# Substitutions in a minibinder against an HTH arsR-type domain-containing protein

The target was an HTH arsR-type domain-containing protein.

Target sequence: MEPLLIYKALSNETRCQILSWLKNPENHFDEKPYLEQDLNFQVGVCVGDIQLKTGLAQSVISSYLLTMKKAGLLDSDRIGKWTYYRRNEKTIREFSEYVQNEL

Starting minibinder sequence: MSRRRKSKAKRLKKALEKLVEALEEVGDKNDEILQEKIAEAKEAIESGKVLELSEDALTILLIYAANASDELGDIADAAWDVAEE

Computed backbone of the complex, before any changes:
């Protein structure tokens, strides 16, 4: 776990919001298209759906998601043409413990 | 390993050339991040160092193309398959 990368990743309001939405994606995104492809939100939420919800340019959102992945906050998978991002709960738990115990 | 790596580099270069050409035509010229990654890919093509293209650049370009159209998505998917080998 790299705390400085996490601080940088979370020092942006949109990146924090994305992390929050991915905690309960069924509350914020439509799972029906995923189920039609024999997927579900356990693979994550695709970049296009995240981009549409933020209203920001797609390359900005892709860059944000990469920053969060490099910090260890997110994992991703490419399935077909689409890339899906999800929370890395191990890293988030470790960071929470780090903040509580070391800061 | 060198021969396989040279073959991969040649095929990736061709796939990236096709992707960059398509993105230069239809990509949002005002998207500064997209344009930066297109430029990075072009430099990798010109220098022959396509296997050293950053994961960031490749990922951003492929995702952009996939969301732009089915045709660009197919071009991007071909490039991704080569890169993943």
């Amino acid at each position: 776990m790299e705390p400085l990368l996490i601080y940088k990743a979370l020092s942006n309001e949109t990146r924090c919001q994305i992390l929050s939405w991915l905690k309960n994606p069924e509350n914020h995104f439509d799972e029906k298209p995923y189920l039609e492809q024999d997927l579900n939100f356990q693979v994550g939420v695709c970049v296009g759906d995240i981009q549409l919800k933020t209203g920001l340019a797609q390359s900005v959102i892709s860059s944000y998601l990469l920053t969060m992945k490099k910090a260890g906050l997110l994992d991703s998978d490419r399935i077909g043409k689409w890339t899906y991002y999800r929370r890395n709960e191990k890293t988030i738990r470790e960071f929470s413990e780090y903040v509580q115990n070391e800061l | 390993m060198s021969r396989r790596r040279k073959s991969k580099a040649k095929r990736l270069k061709k796939a990236l050339e096709k992707l960059v050409e398509a993105l230069e035509e239809v990509g949002d010229k005002n998207d500064e991040i997209l344009q930066e990654k297109i430029a990075e890919a072009k430099e990798a093509i010109e220098s022959g160092k396509v296997l050293e293209l950053s994961e960031d650049a490749l990922t951003i370009l492929l995702i952009y193309a996939a969301n732009a159209s089915d045709e660009l998505g197919d071009i991007a998917d071909a490039a991704w398959d080569v890169a993943e080998e």

All structures and binding effects described here were computed predictions rather than measurements.

## Leu34Ser/Gly73Arg

The takeaway for Leu34Ser/Gly73Arg was that predicted binding deteriorated sharply from the starting design. Binder Leu34, in helix 2, had only grazed target Ser59, as Gly73, in helix 4, had grazed target Lys81. The mutant could not be placed reliably on the target. Such light contacts did not explain the loss, and neither substitution could be singled out.

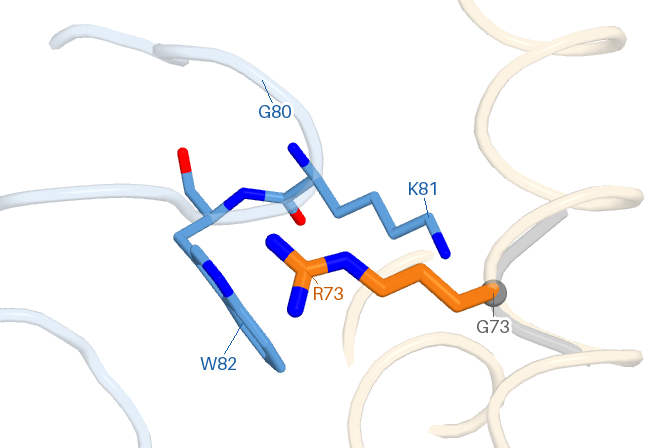
Gly73Arg is overlaid on the earlier design's pose, with the old side chain in gray, the new one in orange, and target Gly80, Lys81 and Trp82 in blue. The close-ups each come from a single predicted structure, whose polar contacts are dashed; only those that persist from model to model count as bonds in the text.

## Ile63Gln/Ala66Pro

The Ile63Gln/Ala66Pro mutant showed better predicted binding. In binder helix 3, Ile63 had rested against target Val47 and Thr83; glutamine kept the Thr83 contact and hydrogen-bonded to target Ser62 and Tyr85. Pro66 retained alanine's contact with target Trp82 and also reached Lys81. An amide plausibly suited the hydroxyl-rich site better than a hydrocarbon, although the two effects were not separated. Both substitutions were carried forward.

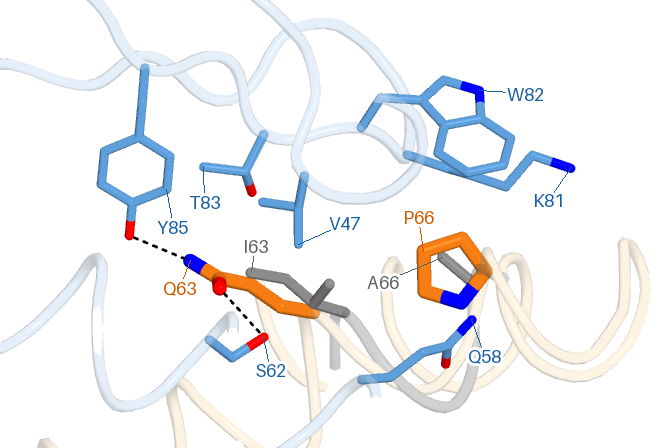
Ile63Gln/Ala66Pro is shown with target Val47, Ser62, Lys81, Trp82, Thr83 and Tyr85.

## Asp31Tyr/Asn67Lys/Trp80Tyr

Against the best design so far, Asp31Tyr/Asn67Lys/Trp80Tyr was predicted to underperform badly. Asp31, in a binder loop, had hydrogen-bonded to target Ser59, while binder Asn67 and Trp80 had lain against target Gln58 and Arg78, respectively. No dependable bound arrangement emerged. Tyrosine may have been too bulky to reproduce the aspartate's hydrogen bonds, but any of the substitutions could have contributed.

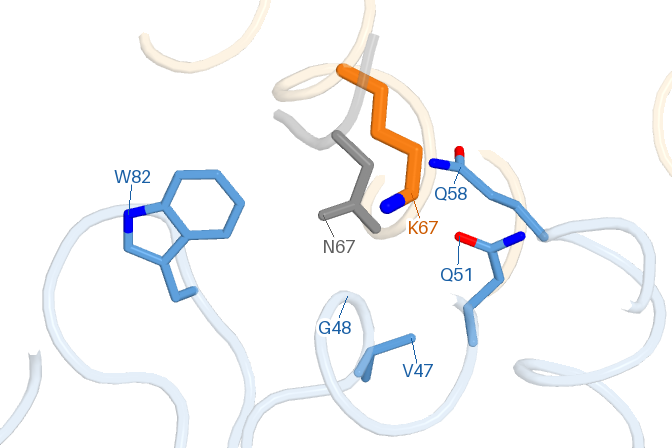
Asn67Lys is overlaid on the earlier design's pose near target Val47, Gln51, Gln58 and Trp82.

## Ala76Ser/Asp77Phe

For Ala76Ser/Asp77Phe, the upshot was that modeled binding held steady. In binder helix 4, Ser76 lost alanine's faint contact with target Arg78, and Phe77 exchanged a salt bridge to that arginine for packing against target Arg78, Gly80 and Lys81. Binder Asp81 and Glu84 formed their own salt bridges to Arg78, perhaps compensating for the missing charge. The substitutions were not kept.

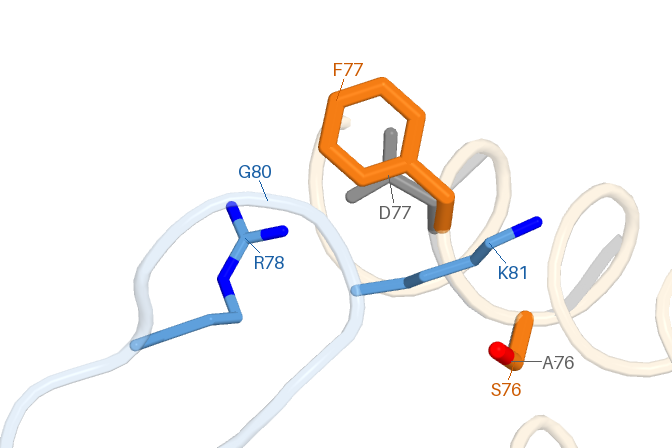
Ala76Ser/Asp77Phe is shown with target Arg78, Gly80 and Lys81.

## Leu34Arg

The Leu34Arg mutant showed much poorer predicted binding. Binder Leu34 had made only marginal contact with target Ser59, yet arginine there was enough to leave the complex without a credible model. The leucine may have mattered mainly as hydrophobic support for helix 2, a role that neither arginine nor the earlier serine would fill well.

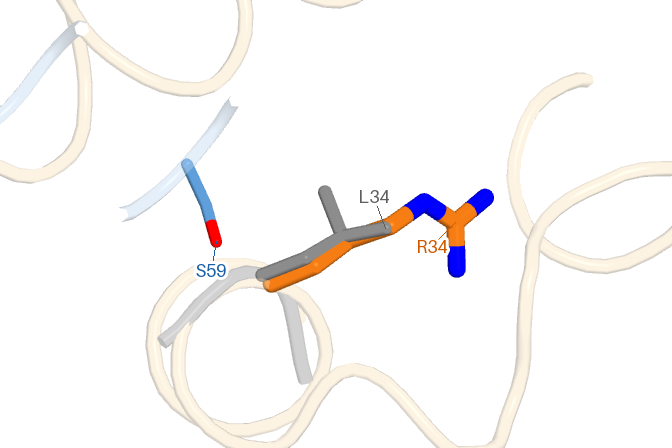
Leu34Arg is shown with target Ser59.

## Asp70Thr/Trp80Val

The set Asp70Thr/Trp80Val was predicted to fall short of the best design so far. Binder residue 70 brushed target Lys81 before and after, and Val80 still met target Arg78, so the contacts offered no clear explanation. Valine would give an arginine much less surface than the flat indole of tryptophan, but the removal of a negative charge could also have mattered.

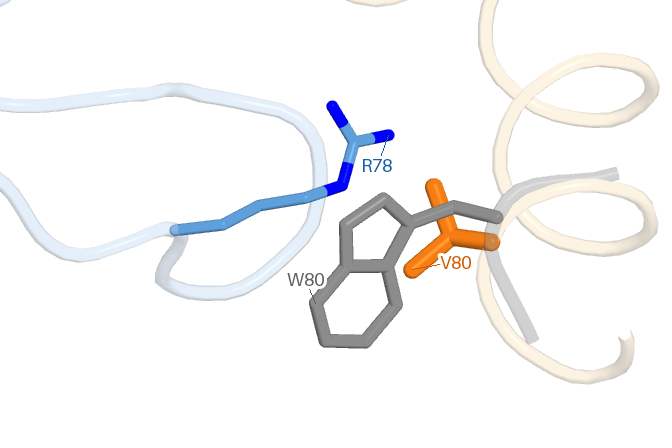
Trp80Val is shown with target Arg78.

## Ala15Leu/Gln63His/Ala68Gln

With Ala15Leu/Gln63His/Ala68Gln, predicted binding stayed about level. Binder positions 15 and 68 had no lasting target contact in either form. His63 kept the hydrogen bond to target Ser62, added one to Thr83, and lay against Val47 and Tyr85, losing glutamine's bond to the latter. Histidine thus appeared to offer another polar fit, although some contacts elsewhere lapsed, including that of binder Pro66 with target Lys81. The set was not retained.

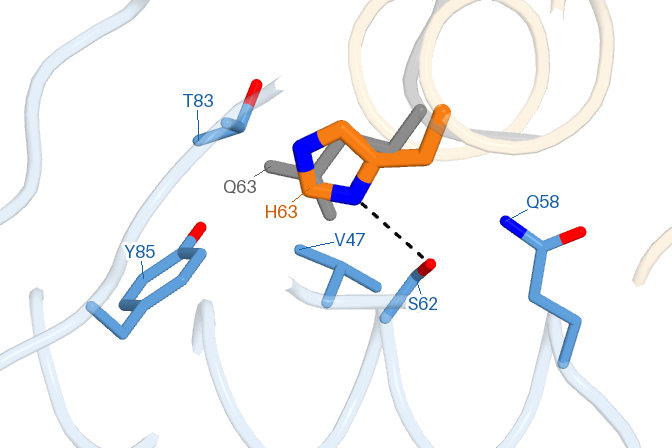
Gln63His is shown with target Val47, Gln58, Ser62, Thr83 and Tyr85.

## Ala68Ile

The Ala68Ile mutant showed much better predicted binding and was carried forward. Neither side chain at this helix 3 position consistently touched the target. Elsewhere, binder Asp70 and Asp81 gained salt bridges to target Lys81 and Arg78, respectively, and binder Glu55 met target Leu66. Binder Asp31 lost its bond to the backbone of target Ser59, and binder Asn67 its packing against target Gln58. The benefit was presumably indirect, with isoleucine perhaps filling space between the binder's helices and adjusting their presentation.

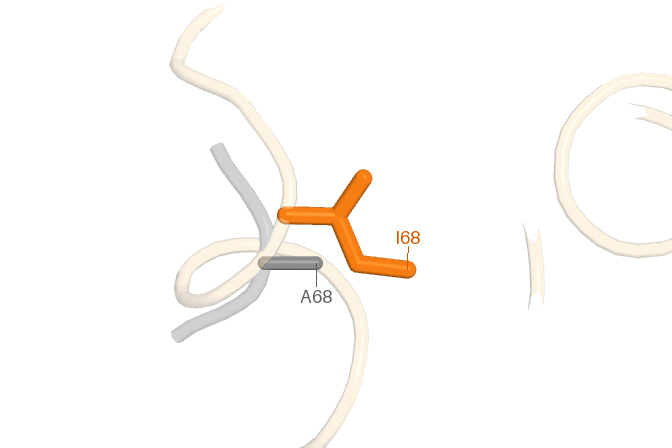
Ala68Ile is shown with no target residue close enough to be drawn.

## Ala15Leu/Val26His/Ile45Leu

Set against the best design so far, Ala15Leu/Val26His/Ile45Leu was predicted to outperform it, and all three substitutions were kept. These positions in binder helices 1 and 2 made no persistent target contact before or after. Binder Asp31 regained its bond to the backbone of target Ser59, while binder Gln63, Asn67 and Asp70 each lost a hydrogen bond. These exchanges did not explain the gain, which may have arisen within the binder's fold and could not be assigned to one substitution.

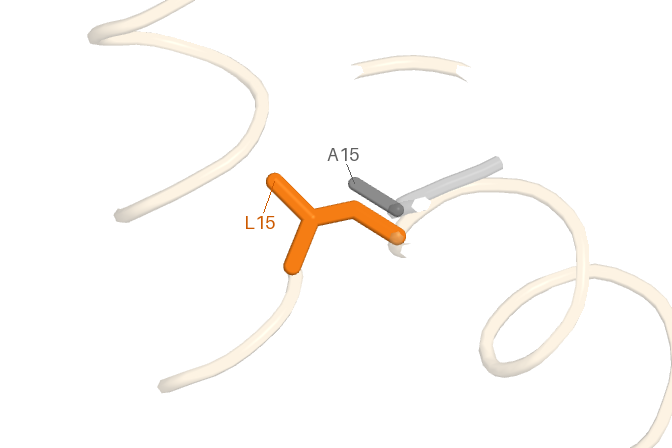
Ala15Leu is shown with no target residue near enough to appear.

## Glu43Ser/Gln63Asp/Asp77Glu

The takeaway for Glu43Ser/Gln63Asp/Asp77Glu was that computed binding deteriorated. Binder Asp63 hydrogen-bonded to target Ser62 and Thr83 and paired with Arg78, but lost glutamine's bond to target Tyr85. Binder Glu77 lay against target Gly80 instead of bridging to Arg78, while position 43 remained off the interface. The shorter side chain at 63, the lost bridge at 77, or both may have outweighed the new ion pair.

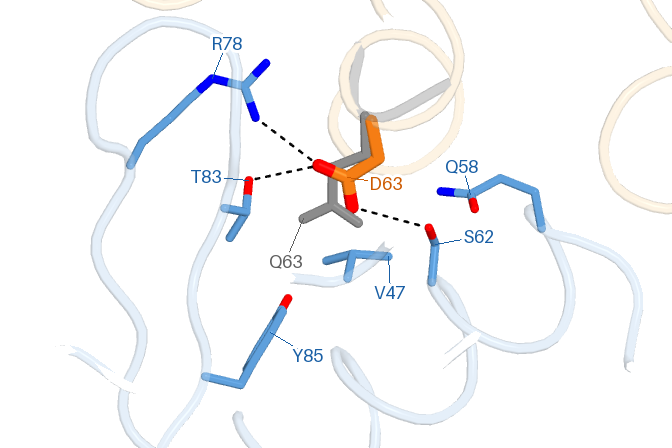
Gln63Asp is shown with target Val47, Gln58, Ser62, Arg78, Thr83 and Tyr85.

## Pro66Ile/Asn67Glu

The Pro66Ile/Asn67Glu mutant showed far poorer predicted binding. Binder Pro66 had nestled against target Lys81 and Trp82, and Asn67 had lightly touched target Gln58 and Trp82. The mutant's placement was too uncertain for new contacts to be read. A branched side chain at 66 or a new charge at 67 could have disturbed the fit at this end of helix 3.

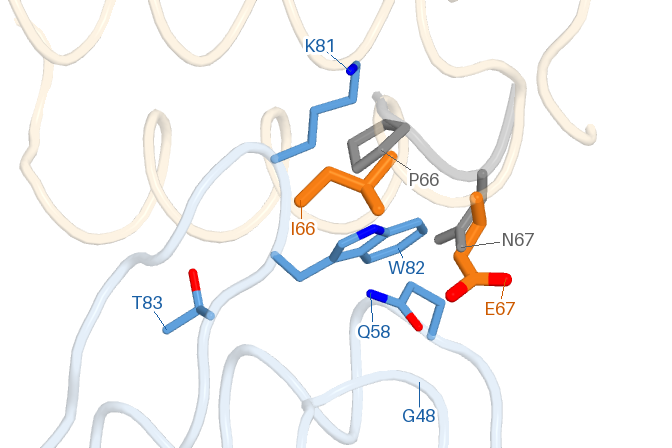
Pro66Ile/Asn67Glu is overlaid on the earlier design's pose near target Gln58, Lys81, Trp82 and Thr83.

## Asp31Asn/Leu34Phe/Glu55Asp

In the predictions, Asp31Asn/Leu34Phe/Glu55Asp stood far below the best design so far. Binder Asp31 had hydrogen-bonded to target Ser59, which Leu34 only skimmed, and binder Glu55 had grazed target Leu66 and Lys70. No trustworthy complex was obtained. Asparagine is generally a weaker hydrogen-bond acceptor than aspartate, and phenylalanine may have fitted poorly in the space left by leucine, but neither explanation was tested alone.

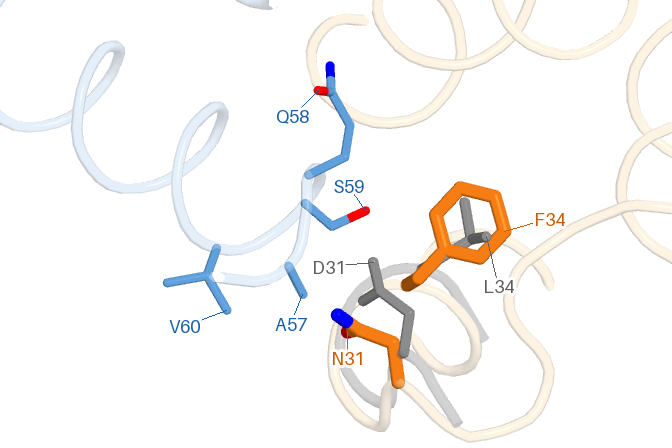
Asp31Asn/Leu34Phe is overlaid on the earlier design's pose near target Ala57, Gln58, Ser59 and Val60.

## Glu55Thr/Asp74Gly

For Glu55Thr/Asp74Gly, the result was a steep decline in predicted binding. Binder Asp74 had both packed against target Lys81 and formed a salt bridge with it; glycine did neither. Thr55 lost the faint contacts with target Leu66 and Lys70, and binder Glu84 no longer paired with target Arg78. Removing an acid opposite a lysine was a likely cause, and glycine may also have loosened helix 4, though Glu55Thr could have shared responsibility.

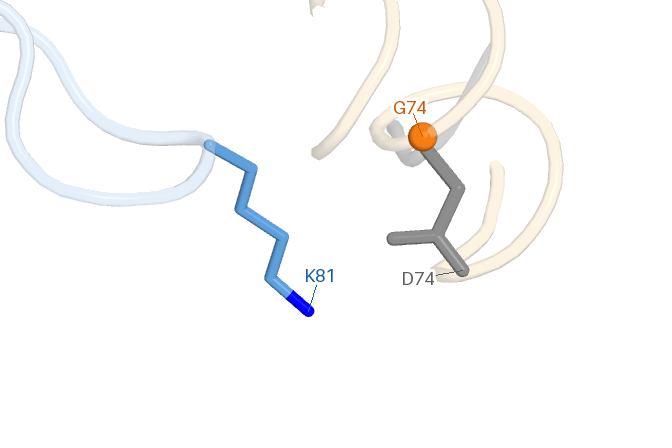
Asp74Gly is shown with target Lys81.

## Pro66Met

The Pro66Met mutant showed poorer modeled binding. Methionine contacted target Lys81 and Trp82 as proline had, but the surroundings changed. Binder Gln63 traded its packing against target Thr83 for Val47, and binder Asp31 lost its bond to the backbone of target Ser59. New contacts from binder Ile60 to target Leu66 and binder Asn67 to target Gln58 did not compensate. The longer side chain may have shifted how the binder sat.

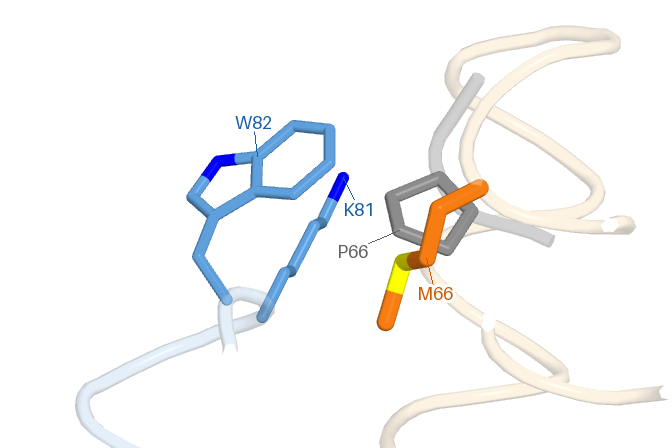
Pro66Met is shown with target Lys81 and Trp82.

## Pro66Phe

Compared with the best design so far, Pro66Phe was predicted to underperform by a wide margin. Phenylalanine also lay against target Lys81 and Trp82, with the same gains and losses elsewhere as methionine. Contacts alone therefore did not explain the larger penalty, although a rigid aromatic ring might have been harder to accommodate than a flexible chain.

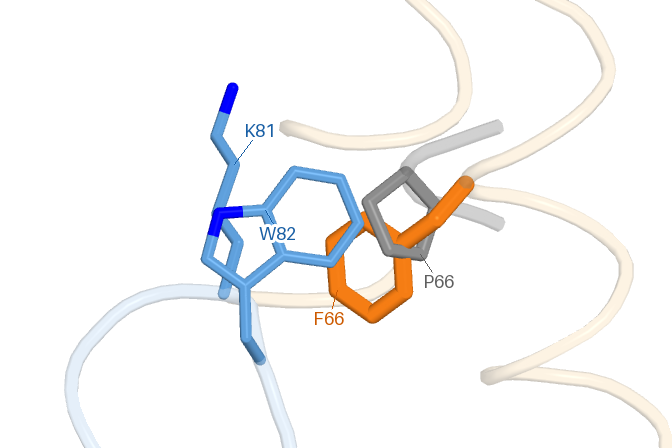
Pro66Phe is shown with target Lys81 and Trp82.

## Asp31Ala/Gln63Phe/Glu84Leu

The upshot of Asp31Ala/Gln63Phe/Glu84Leu was that predicted binding deteriorated severely. The binder lost the groups that had hydrogen-bonded to target Ser59, Ser62 and Tyr85, along with an acid that had paired with target Arg78. No convincing bound position was found. Nonpolar side chains could replace none of these interactions, which plausibly explained the loss without revealing each substitution's share.

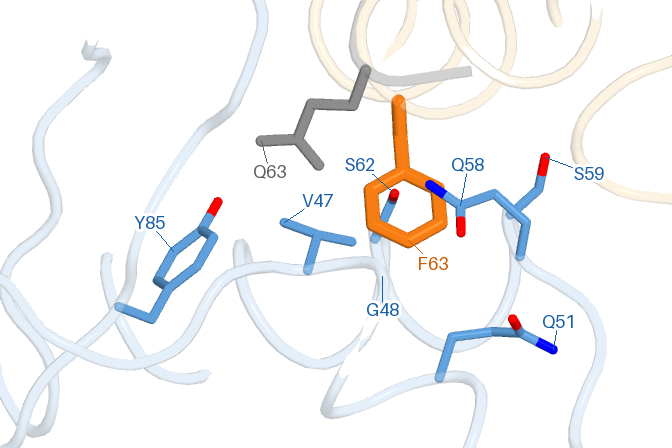
Gln63Phe is overlaid on the earlier design's pose near target Val47, Gln58, Ser59, Ser62 and Tyr85.

## Asp56Leu/Ile60Met/Glu84Trp

The Asp56Leu/Ile60Met/Glu84Trp mutant showed much weaker predicted binding. Binder Leu56 touched target Ser63 and Leu66 but gave up the salt bridge to Lys70, which binder Glu55 took over. Met60 kept contact with target Ser59 and exchanged Ser63 for Ser62, while Trp84 offered nothing in place of the bridge to target Arg78. Binder Ile33 and Thr59 also lost their packing against target Val60 and Leu66, respectively. Added hydrophobic surface apparently did not repay these disruptions.

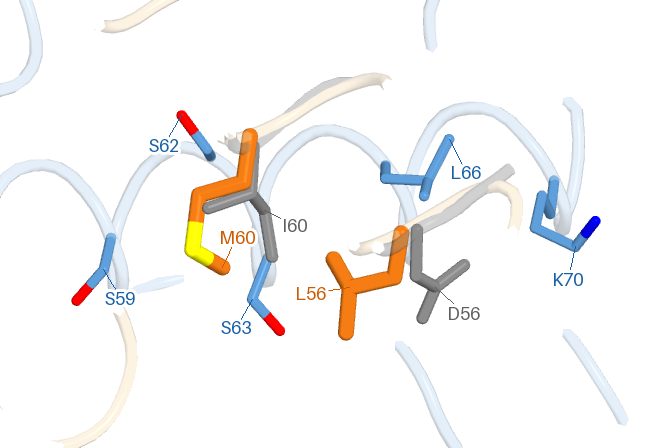
Asp56Leu/Ile60Met is shown with target Ser59, Ser62, Ser63, Leu66 and Lys70.

## Pro66Arg/Ile75Val

The set Pro66Arg/Ile75Val was predicted to trail far behind the best design so far. Binder Arg66 kept contact with target Lys81 and Trp82 and hydrogen-bonded to the lysine's backbone, but brought a positive charge close to that lysine's own. Binder position 75 remained off the interface. Repulsion may have contributed, though binder Asp31 and Gln63 lost the same contacts as with methionine and phenylalanine, suggesting a shared cost of replacing proline with a larger residue.

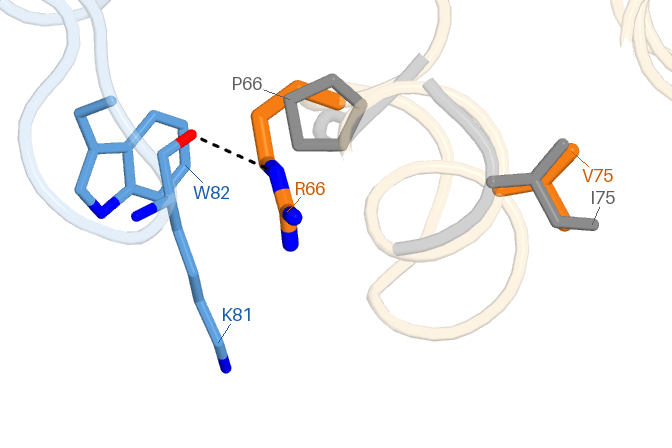
Pro66Arg/Ile75Val is shown with target Lys81 and Trp82.

## Ser7Arg/Asn67Gly/Trp80Tyr

With Ser7Arg/Asn67Gly/Trp80Tyr, predicted binding fell sharply. Binder position 7 had no stable target contact in either form, and Gly67 still brushed target Trp82 but no longer Gln58. Tyr80 stayed against target Arg78, although binder Glu84 lost its salt bridge there. These modest changes did not fully explain the decline; glycine may have weakened helix 3, or the smaller ring may have held the arginine less well.

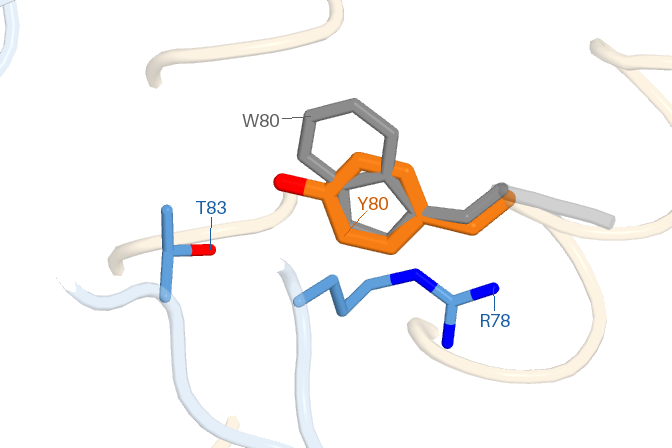
Trp80Tyr is shown with target Arg78 and Thr83.

## Ala15Leu/Val26His/Ile45Leu/Ile63Gln/Ala66Pro/Ala68Ile

The best design overall combined these six substitutions. It was predicted to bind far better than the starting design, and its interface was modeled with confidence.

Final sequence: MSRRRKSKAKRLKKLLEKLVEALEEHGDKNDEILQEKIAEAKEALESGKVLELSEDALTILLQYAPNISDELGDIADAAWDVAEE

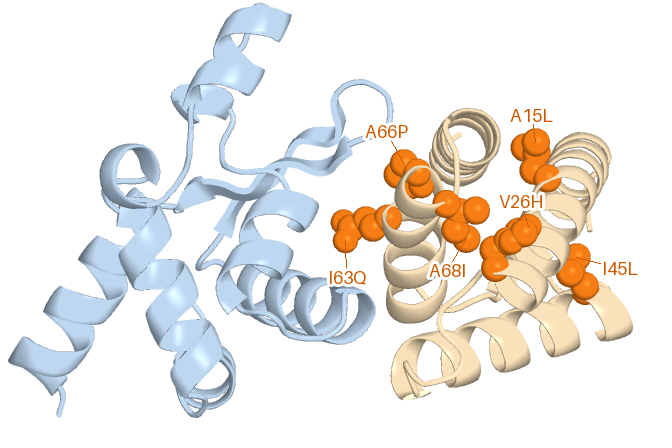
The whole final complex is shown with the target in pale blue, the binder in pale orange, and side chains that differ from the start as orange spheres.

In binder helix 3, the predictions favored a neutral hydrogen-bonding side chain at 63, facing target Ser62, Thr83 and Tyr85: glutamine, with histidine a possible alternative. They favored compact proline at 66, against target Lys81 and Trp82. Binder Asp56 paired with target Lys70, while binder Ile33, Thr59, Ile60 and Tyr64 packed along the target helix from Gln58 to Leu66. Binder Asp31 held target Ser59, and every mutant replacing it fared far worse, though none changed it alone.

In helix 4, the predictions favored an acidic face opposite the target's basic residues, with binder Asp74 meeting target Lys81, and binder Asp77, Asp81 and Glu84 joining the broad ring of Trp80 around target Arg78. Of these, only Asp77 was replaced without evident cost. Residues with little or no target contact mattered too, notably hydrophobic Leu34 and Ile68 in the binder, and Leu15, His26 and Leu45 as a group.

The predictions argued against larger side chains at binder position 66 and arginine at 34. More tentatively, because the substitutions came in sets, they disfavored glycine at 67 or 74, smaller residues at 80, and nonpolar replacements for the polar side chains at 31, 56, 63 and 84.